Scientist: The target is a bacterial valyl-tRNA synthetase tRNA-binding arm domain-containing protein: MKPEIKIANVDGKKALVVNGRSLLNKQQVTDQIAALNERMTKQLPAAKAKLNAKDLLAQAEANIDRQIAQAAEVKTELEAVVSQLD

The starting antibody Fv is: VH: EVQLVESGGGLVKPGGSLKLSCAASGFPFSSYDMSWVRQTPEKRLELVAHIDPNGILTYYPDTVKGRFTISRDNAKNTLYLQMSSLKSEDTAMYYCTRDDLFWLIFDYWGQGTTLTVSS VL: DIVMTQSHKFMSTSVGDRVSITCKASQDVDDYLAWYQQRPGQSPKLLIYSTDFIDTGVPDRFTGSGSGTDFTFTISSVQAEDLAVYYCQQSYTLPYTFGGGTKLEIK

Predicted starting complex, target first:
């Protein structure tokens, strides 16, 4: 699942439109980048360290690794456009 | 610790009005989409309003469009739902939610506040 | 509107059993499906998003699977605290809609 991102002009300022339903300015995108980084580097690794699924441990670890990879992809897309926003 | 605390529920007669509030803390409120989701006495869940971080883009399902207004005050970290022309079918527990716009999910929910619309 | 159907309103199980709850969408929702748990007297809590991503802090006995229109939520070994109503929710198109819920009762 990948979000759709567009740059739009709102009152003479460039903003980000996400999935056609959310509008974010530069500071709001910066806050979302920080939240994704926290999720990738702290929250998901901590969840991975707590896994206790004996027979399915590798599958559960791979699930969390896929979540980290998806968060990284979204973060990279936001970082690529944040300097263009007002 | 993300916290969402709803208030303002009560008993209202049909045709009446009521305004709900949701106090948010533990996250940068002004950077998040927010919603109101209600749970009917039959335990069905329904999205009733959605608002973007700036209050520019809003969404209402047809069942409440024109009667309900979502708003936010980012300086006070507060989400609002103004309800008017209330009907008995609006009787529900109303939840405030923080929305993850990338995965389109309700990732945190408040404790809820109850609206009863009855003669 | 996309109608989400959970065909079983109630399911009864015992601690240690494997249980699966199904959800069917009236049209293709891709992988845009979440599962929520609501314990008695509590608010809904997100468990699973994007069909099979287990949210942080959620026990790994909870899993999700499916695609398109047919989705399954599974508890591999039921615990007493899993007594709750479980809801599916699509986020493919507005309005985002929920299934009717499945109440899991623990013998």
């Amino acid at each position: 699942m990948k979000p759709e991102i567009k740059i739009a002009n709102v009152d003479g300022k460039k903003a980000l439109v996400v999935n056609g339903r959310s509008l974010l300015n530069k500071q709001q995108v910066t806050d979302q980048i920080a939240a994704l980084n926290e999720r990738m580097t702290k929250q998901l690794p901590a969840a991975k360290a707590k896994l206790n699924a004996k027979d399915l441990l590798a599958q559960a670890e791979a699930n969390i690794d896929r979540q980290i990879a998806q968060a990284a992809e979204v973060k990279t897309e936001l970082e690529a456009v944040v300097s263009q926003l007002d | 610790e993300v916290q969402l605390v709803e208030s303002g529920g009560g008993l209202v007669k049909p045709g009446g009005s009521l305004k709900l509030s949701c106090a948010a803390s533990g996250f940068p409120f002004s950077s998040y989409d927010m919603s109101w989701v209600r749970q009917t006495p039959e335990k069905r869940l329904e999205l009733v309003a959605h608002i973007d971080p700036n209050g520019i883009l809003t969404y209402y399902p047809d069942t409440v469009k024109g009667r309900f207004t979502i708003s936010r005050d980012n300086a006070k970290n507060t989400l609002y739902l103004q309800m008017s022309s209330l009907k008995s079918e609006d009787t529900a527990m109303y939840y405030c939610t923080r929305d993850d716009l990338f995965w389109l999910i309700f990732d945190y929910w408040g404790q809820g506040t109850t609206l009863t619309v009855s003669s | 509107d996309i109608v989400m159907t959970q065909s079983h309103k109630f399911m009864s199980t015992s601690v240690g059993d494997r249980v699966s709850i199904t959800c069917k969408a009236s049209q293709d929702v891709d992988d845009y499906l979440a599962w929520y748990q609501q314990r008695p007297g509590q608010s809904p809590k997100l468990l699973i998003y994007s069909t099979d991503f287990i949210d942080t802090g959620v026990p790994d006995r909870f899993t999700g699977s499916g695609s398109g229109t047919d989705f399954t939520f599974t508890i591999s070994s039921v615990q007493a605290e899993d007594l709750a109503v479980y809801y599916c929710q699509q986020s493919y198109t507005l309005p985002y809609t929920f299934g009717g819920g499945t109440k899991l009762e623990i013998k």

Colleague: Every structure and outcome here is computed rather than measured, so treat effects on binding as plausible estimates.

Scientist: Numbering each chain sequentially, heavy Phe102 sits against target Pro3, Val18, Gln32, Val74 and Leu78. What does heavy F102L do?

Colleague: The design ranks about the same, so the parent stays. Leucine touches target Pro3, Leu36 and Val74, and its backbone hydrogen-bonds to Asn19. This largely hydrophobic pocket apparently does not require a ring.

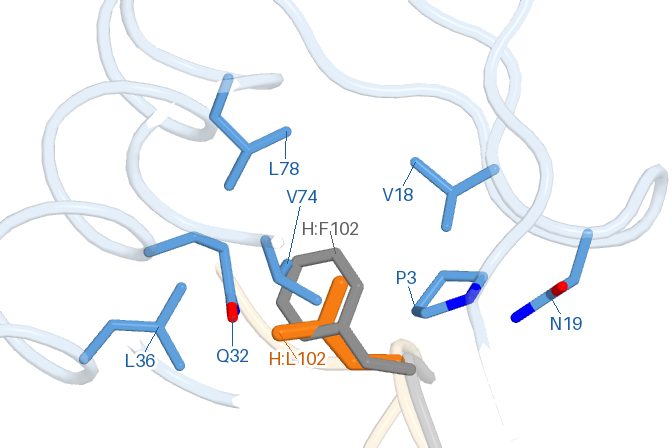
Heavy F102L, old side chain gray and new orange, with target Pro3, Val18, Leu36, Val74 and Leu78 in blue. These views use one predicted model apiece and draw its polar contacts as dashes; the discussion ignores those that don't recur across predictions.

Scientist: And heavy Y32W, in CDR-H1? The tyrosine only grazes target Gln32 and Ala35.

Colleague: It ranks better and becomes the parent. Tryptophan rests against target Gln32, probably because its larger ring reaches the helix more fully. Heavy Leu101 also gains contact with that glutamine, and light Asp31 with target Met1.

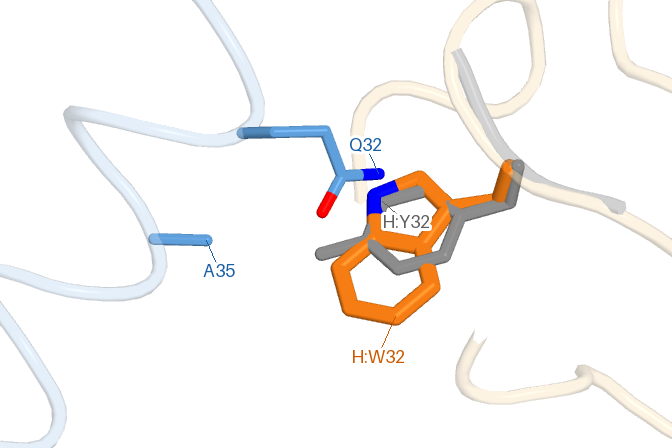
Heavy Y32W beside target Gln32 and Ala35.

Scientist: Heavy Trp103, in CDR-H3, contacts target Met1, Leu36 and Ala71, and both touches and hydrogen-bonds to Gln70. What about W103Q?

Colleague: That is predicted to weaken binding greatly. No reliable pose emerges, so I can only infer that glutamine cannot replace the indole's broad nonpolar surface.

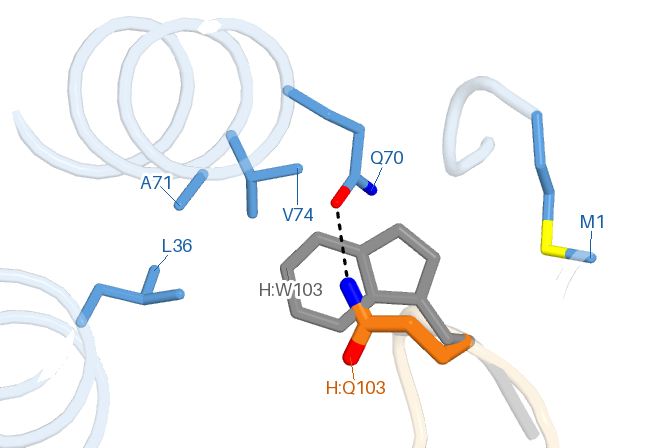
Heavy W103Q with target Met1, Leu36, Gln70, Ala71 and Val74.

Scientist: How does heavy P53S fare? The proline brushes target Ser22, Leu23, Leu24 and Gln28.

Colleague: It ranks worse. Serine hydrogen-bonds to target Gln28 and the Leu23 backbone, but packing is lost elsewhere, including heavy Leu57 against target Arg21. Proline's rigidity may serve CDR-H2 better than extra hydrogen bonds.

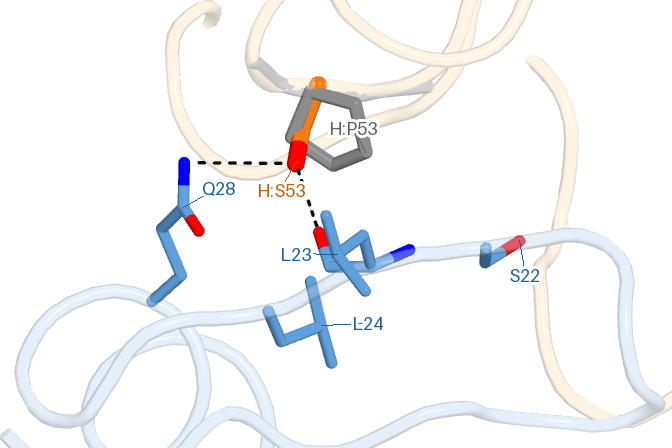
Heavy P53S near target Ser22, Leu23, Leu24 and Gln28.

Scientist: Consider heavy D33G/W103V with light Y49R. Heavy Asp33 hydrogen-bonds to target Ser22, heavy Trp103 lies by target Leu36 and Gln70, and light Tyr49 hydrogen-bonds to target Arg39 and Gln67.

Colleague: This design ranks far worse and cannot be placed with confidence. Lost packing, lost hydrogen bonds or a positive charge near target Arg39 could contribute, but their effects are not separated here.

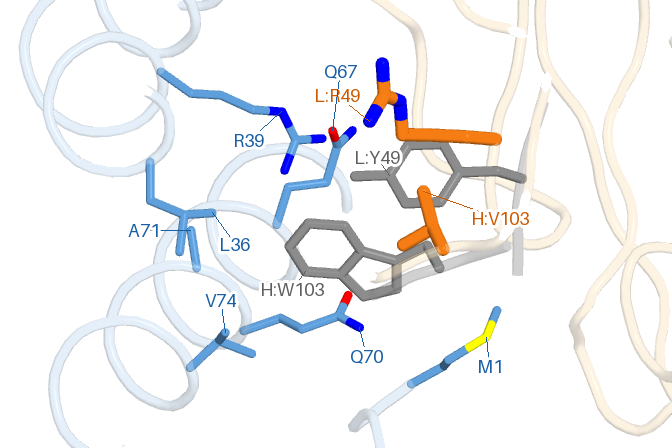
Heavy W103V and light Y49R with target Leu36, Arg39, Gln67 and Gln70.

Scientist: Heavy Asn54 hydrogen-bonds to target Gln28 and the Leu23 backbone. What happens with N54L?

Colleague: Predicted binding weakens sharply. Leucine lies against target Leu23, Leu24, Asn25 and Gln28, with a main-chain bond to Leu23, but the Gln28 hydrogen bond disappears. It may cover polar groups without satisfying them.

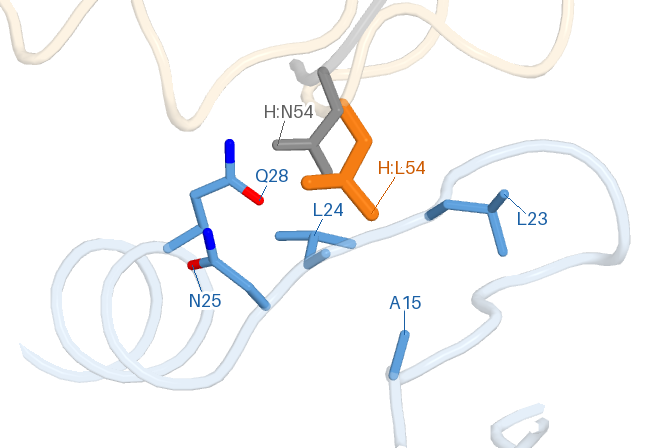
Heavy N54L with target Leu23, Leu24, Asn25 and Gln28.

Scientist: What about heavy L104Y, where leucine touches target Asn19?

Colleague: It ranks worse. Tyrosine keeps that contact and adds a hydrogen bond, but heavy Leu101 leaves target Gln32, and light Asp31 loses its bond to target Met1. The bulkier ring perhaps displaces its neighbours.

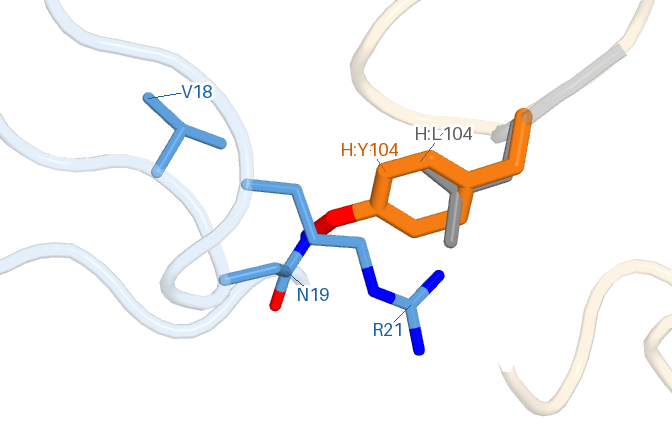
Heavy L104Y beside target Val18, Asn19 and Arg21.

Scientist: In this parent, heavy Phe102 contacts target Pro3, Val18, Gln32, Leu36, Val74 and Leu78, and its backbone bonds to Asn19. How does F102M compare?

Colleague: It is predicted to weaken binding. Methionine stays in the pocket but loses target Val18, Leu36 and the Asn19 bond. Since leucine is tolerated in the starting design, shape or flexibility may matter more than aromaticity.

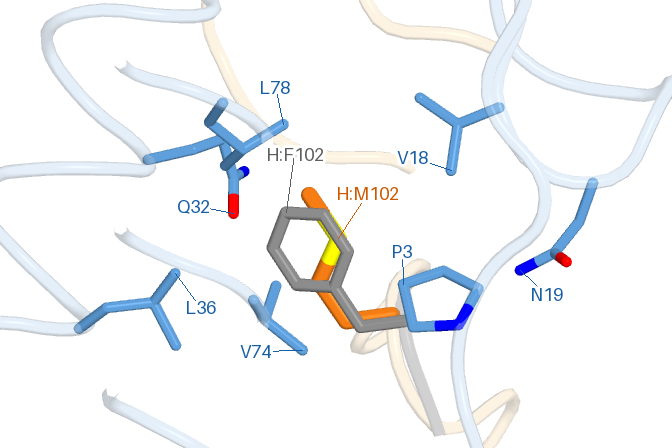
Heavy F102M among target Pro3, Val18, Asn19, Leu36, Val74 and Leu78.

Scientist: Take heavy S31H with light D52W/I54H. Heavy Ser31 engages target Gln28, Asp31 and Gln32. Light Asp52 forms a salt bridge with target Arg66 and a backbone bond to Asn63, while the light Ile54 backbone bonds to target Asn63 and Gln67.

Colleague: The combination ranks far worse, with no dependable pose. Removing the salt bridge and adding bulk could both hurt, though this design alone cannot assign blame.

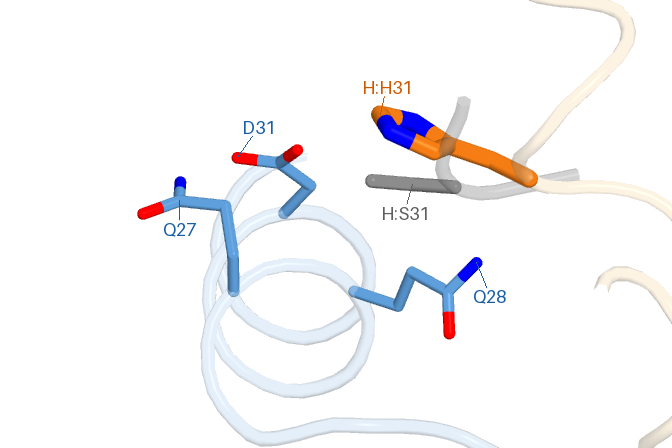
Heavy S31H with target Gln27, Gln28 and Asp31.

Scientist: And heavy S31H alone, replacing the serine that touches target Gln28 and hydrogen-bonds to Asp31?

Colleague: It also ranks far worse, so this substitution suffices for a large drop. Histidine keeps the local contacts, which therefore do not explain it. Its bulk might shift the docking, since heavy Trp103 loses its bond to target Gln70, and light Asp55 its salt bridge with target Arg39.

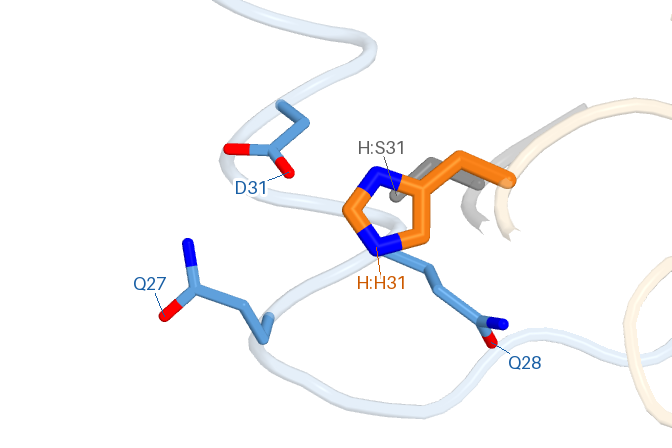
Heavy S31H beside target Gln27, Gln28 and Asp31.

Scientist: What does heavy W103V do by itself, where tryptophan meets target Met1, Leu36, Gln70 and Ala71?

Colleague: Much weaker binding is predicted. Valine makes no consistent target contact and is probably too short. Together with the glutamine result, this suggests the site needs both reach and nonpolar surface.

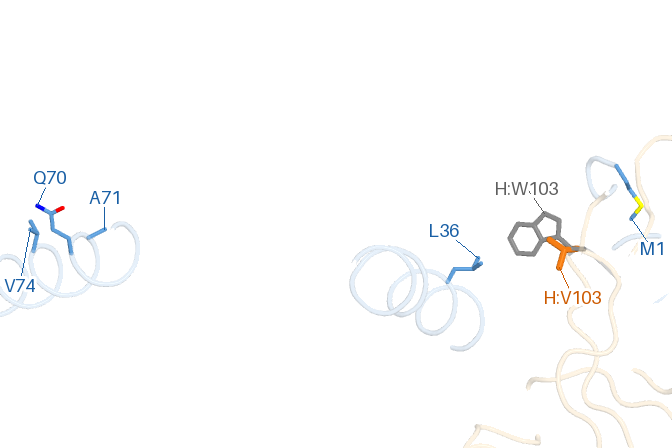
Heavy W103V with target Met1, Leu36, Gln70, Ala71 and Val74.

Scientist: Consider heavy D52N with light Y32I/T56A. Heavy Asp52 touches target Ser22 and bonds to the Leu23 backbone. Light Tyr32 contacts target Met1, and light Thr56 meets target Gln43, Leu44 and Ala47.

Colleague: This ranks better, and all three substitutions join the parent. Heavy Asn52 only skims target Ser22 and Leu23, light Ile32 keeps target Met1, and light Ala56 retains just target Gln43. Heavy Pro53 and light Ile54 gain packing, while heavy Asn54 loses its hydrogen bonds. These contacts do not readily explain the gain, and no single substitution can be credited.

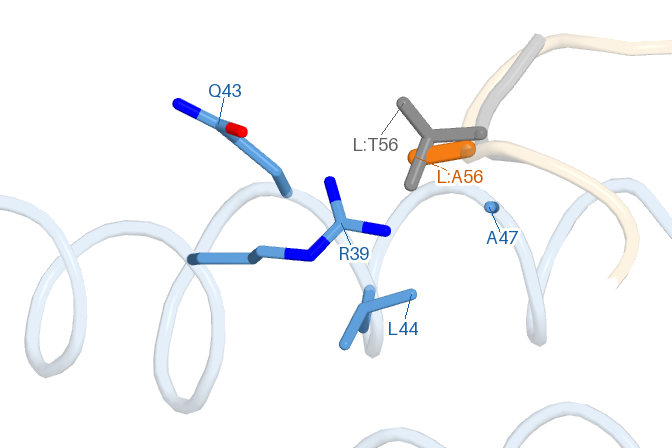
Light T56A near target Arg39, Gln43, Leu44 and Ala47.

Scientist: The backbone of light Tyr92, in CDR-L3, hydrogen-bonds to target Arg21. What about Y92G?

Colleague: The ranking is essentially unchanged, and the parent keeps tyrosine. Glycine makes the same bond, suggesting that the side chain contributes little.

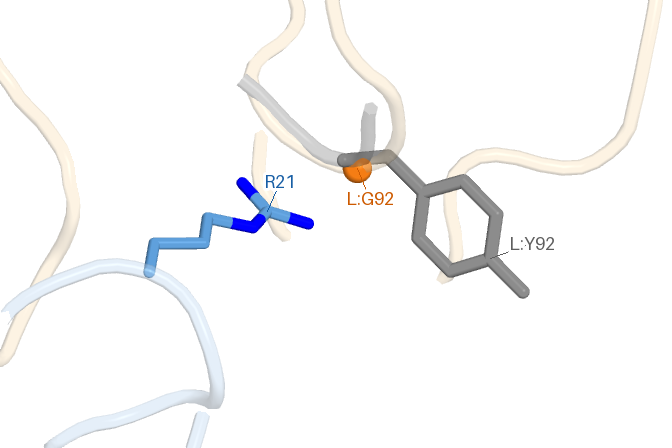
Light Y92G beside target Arg21.

Scientist: And light F53Y, in CDR-L2? Phenylalanine lies along target Arg66, Gln67 and Gln70.

Colleague: That design ranks far worse. Tyrosine keeps the glutamines but loses target Arg66, and light Tyr96 loses packing against target Arg21. The hydroxyl may fit poorly against this helix, although such modest changes hardly explain so large a drop.

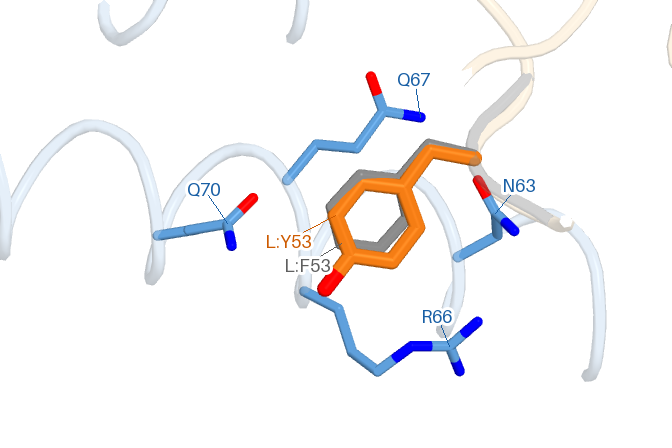
Light F53Y with target Asn63, Arg66, Gln67 and Gln70.

Scientist: Heavy Leu101 touches target Val18, Ser22 and Leu24, with a backbone bond to Asn19. How does L101I fare?

Colleague: It is predicted to strengthen binding and is carried forward. Isoleucine keeps all of these except target Leu24. No added contact explains the gain, but branching near the backbone might steady CDR-H3 against the target's strands.

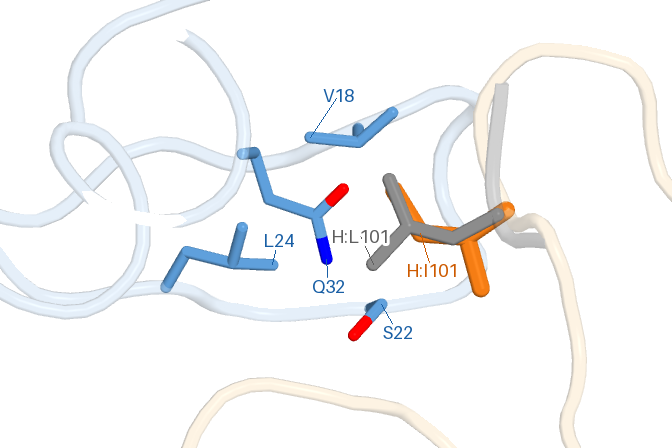
Heavy L101I with target Val18, Ser22, Leu24 and Gln32.

Scientist: Light Tyr96 hydrogen-bonds to target Arg21. What does Y96F do?

Colleague: It ranks worse. Phenylalanine touches the arginine but lacks the hydroxyl for that bond, which is the likely cost. Heavy Trp103 also loses target Met1.

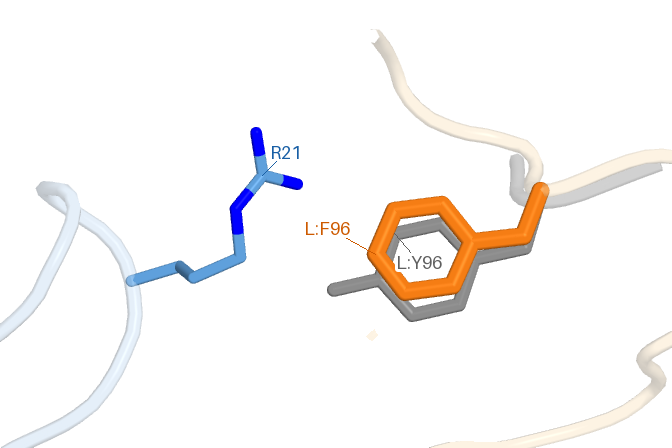
Light Y96F beside target Arg21.

Scientist: Which design is best overall?

Colleague: Heavy Y32W/D52N/L101I with light Y32I/T56A, which ranks far better than the start and has a confidently predicted interface: VH: EVQLVESGGGLVKPGGSLKLSCAASGFPFSSWDMSWVRQTPEKRLELVAHINPNGILTYYPDTVKGRFTISRDNAKNTLYLQMSSLKSEDTAMYYCTRDDIFWLIFDYWGQGTTLTVSS VL: DIVMTQSHKFMSTSVGDRVSITCKASQDVDDILAWYQQRPGQSPKLLIYSTDFIDAGVPDRFTGSGSGTDFTFTISSVQAEDLAVYYCQQSYTLPYTFGGGTKLEIK

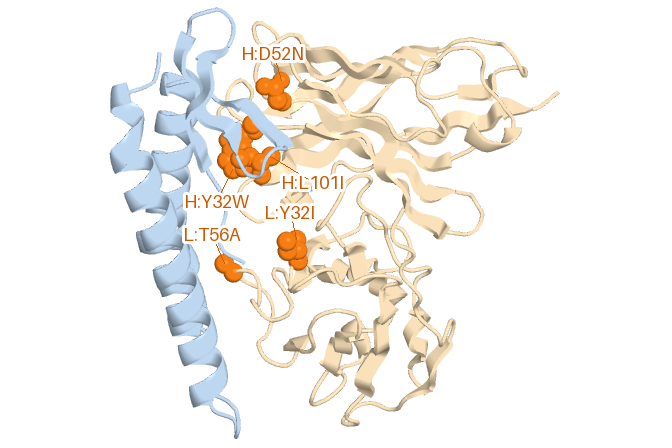
The final complex, target pale blue and binder pale orange, with substituted side chains as orange spheres.

Scientist: So what does this target want from a binder?

Colleague: The predictions favor a hydrophobic CDR-H3. Heavy Ile101 meets target Val18 and Ser22, heavy Phe102 fills the pocket by target Val74 and Leu78, and heavy Trp103 spans target Met1, Leu36 and Gln70. Alongside, they favor large heavy Trp32 and small heavy Ser31 against the helix bearing target Gln32, with rigid heavy Pro53 and polar heavy Asn54 nearby.

They also favor the unhydroxylated ring of light Phe53 against target Arg66, but the hydroxyl of light Tyr96 at target Arg21. Light Tyr49 and Asp52 supply polar contacts, though neither is substituted alone.

They disfavor shrinking heavy Trp103, and placing histidine at heavy 31, leucine at heavy 54, methionine at heavy 102 or tyrosine at heavy 104. An added hydrogen bond does not ensure stronger predicted binding when the surrounding fit suffers.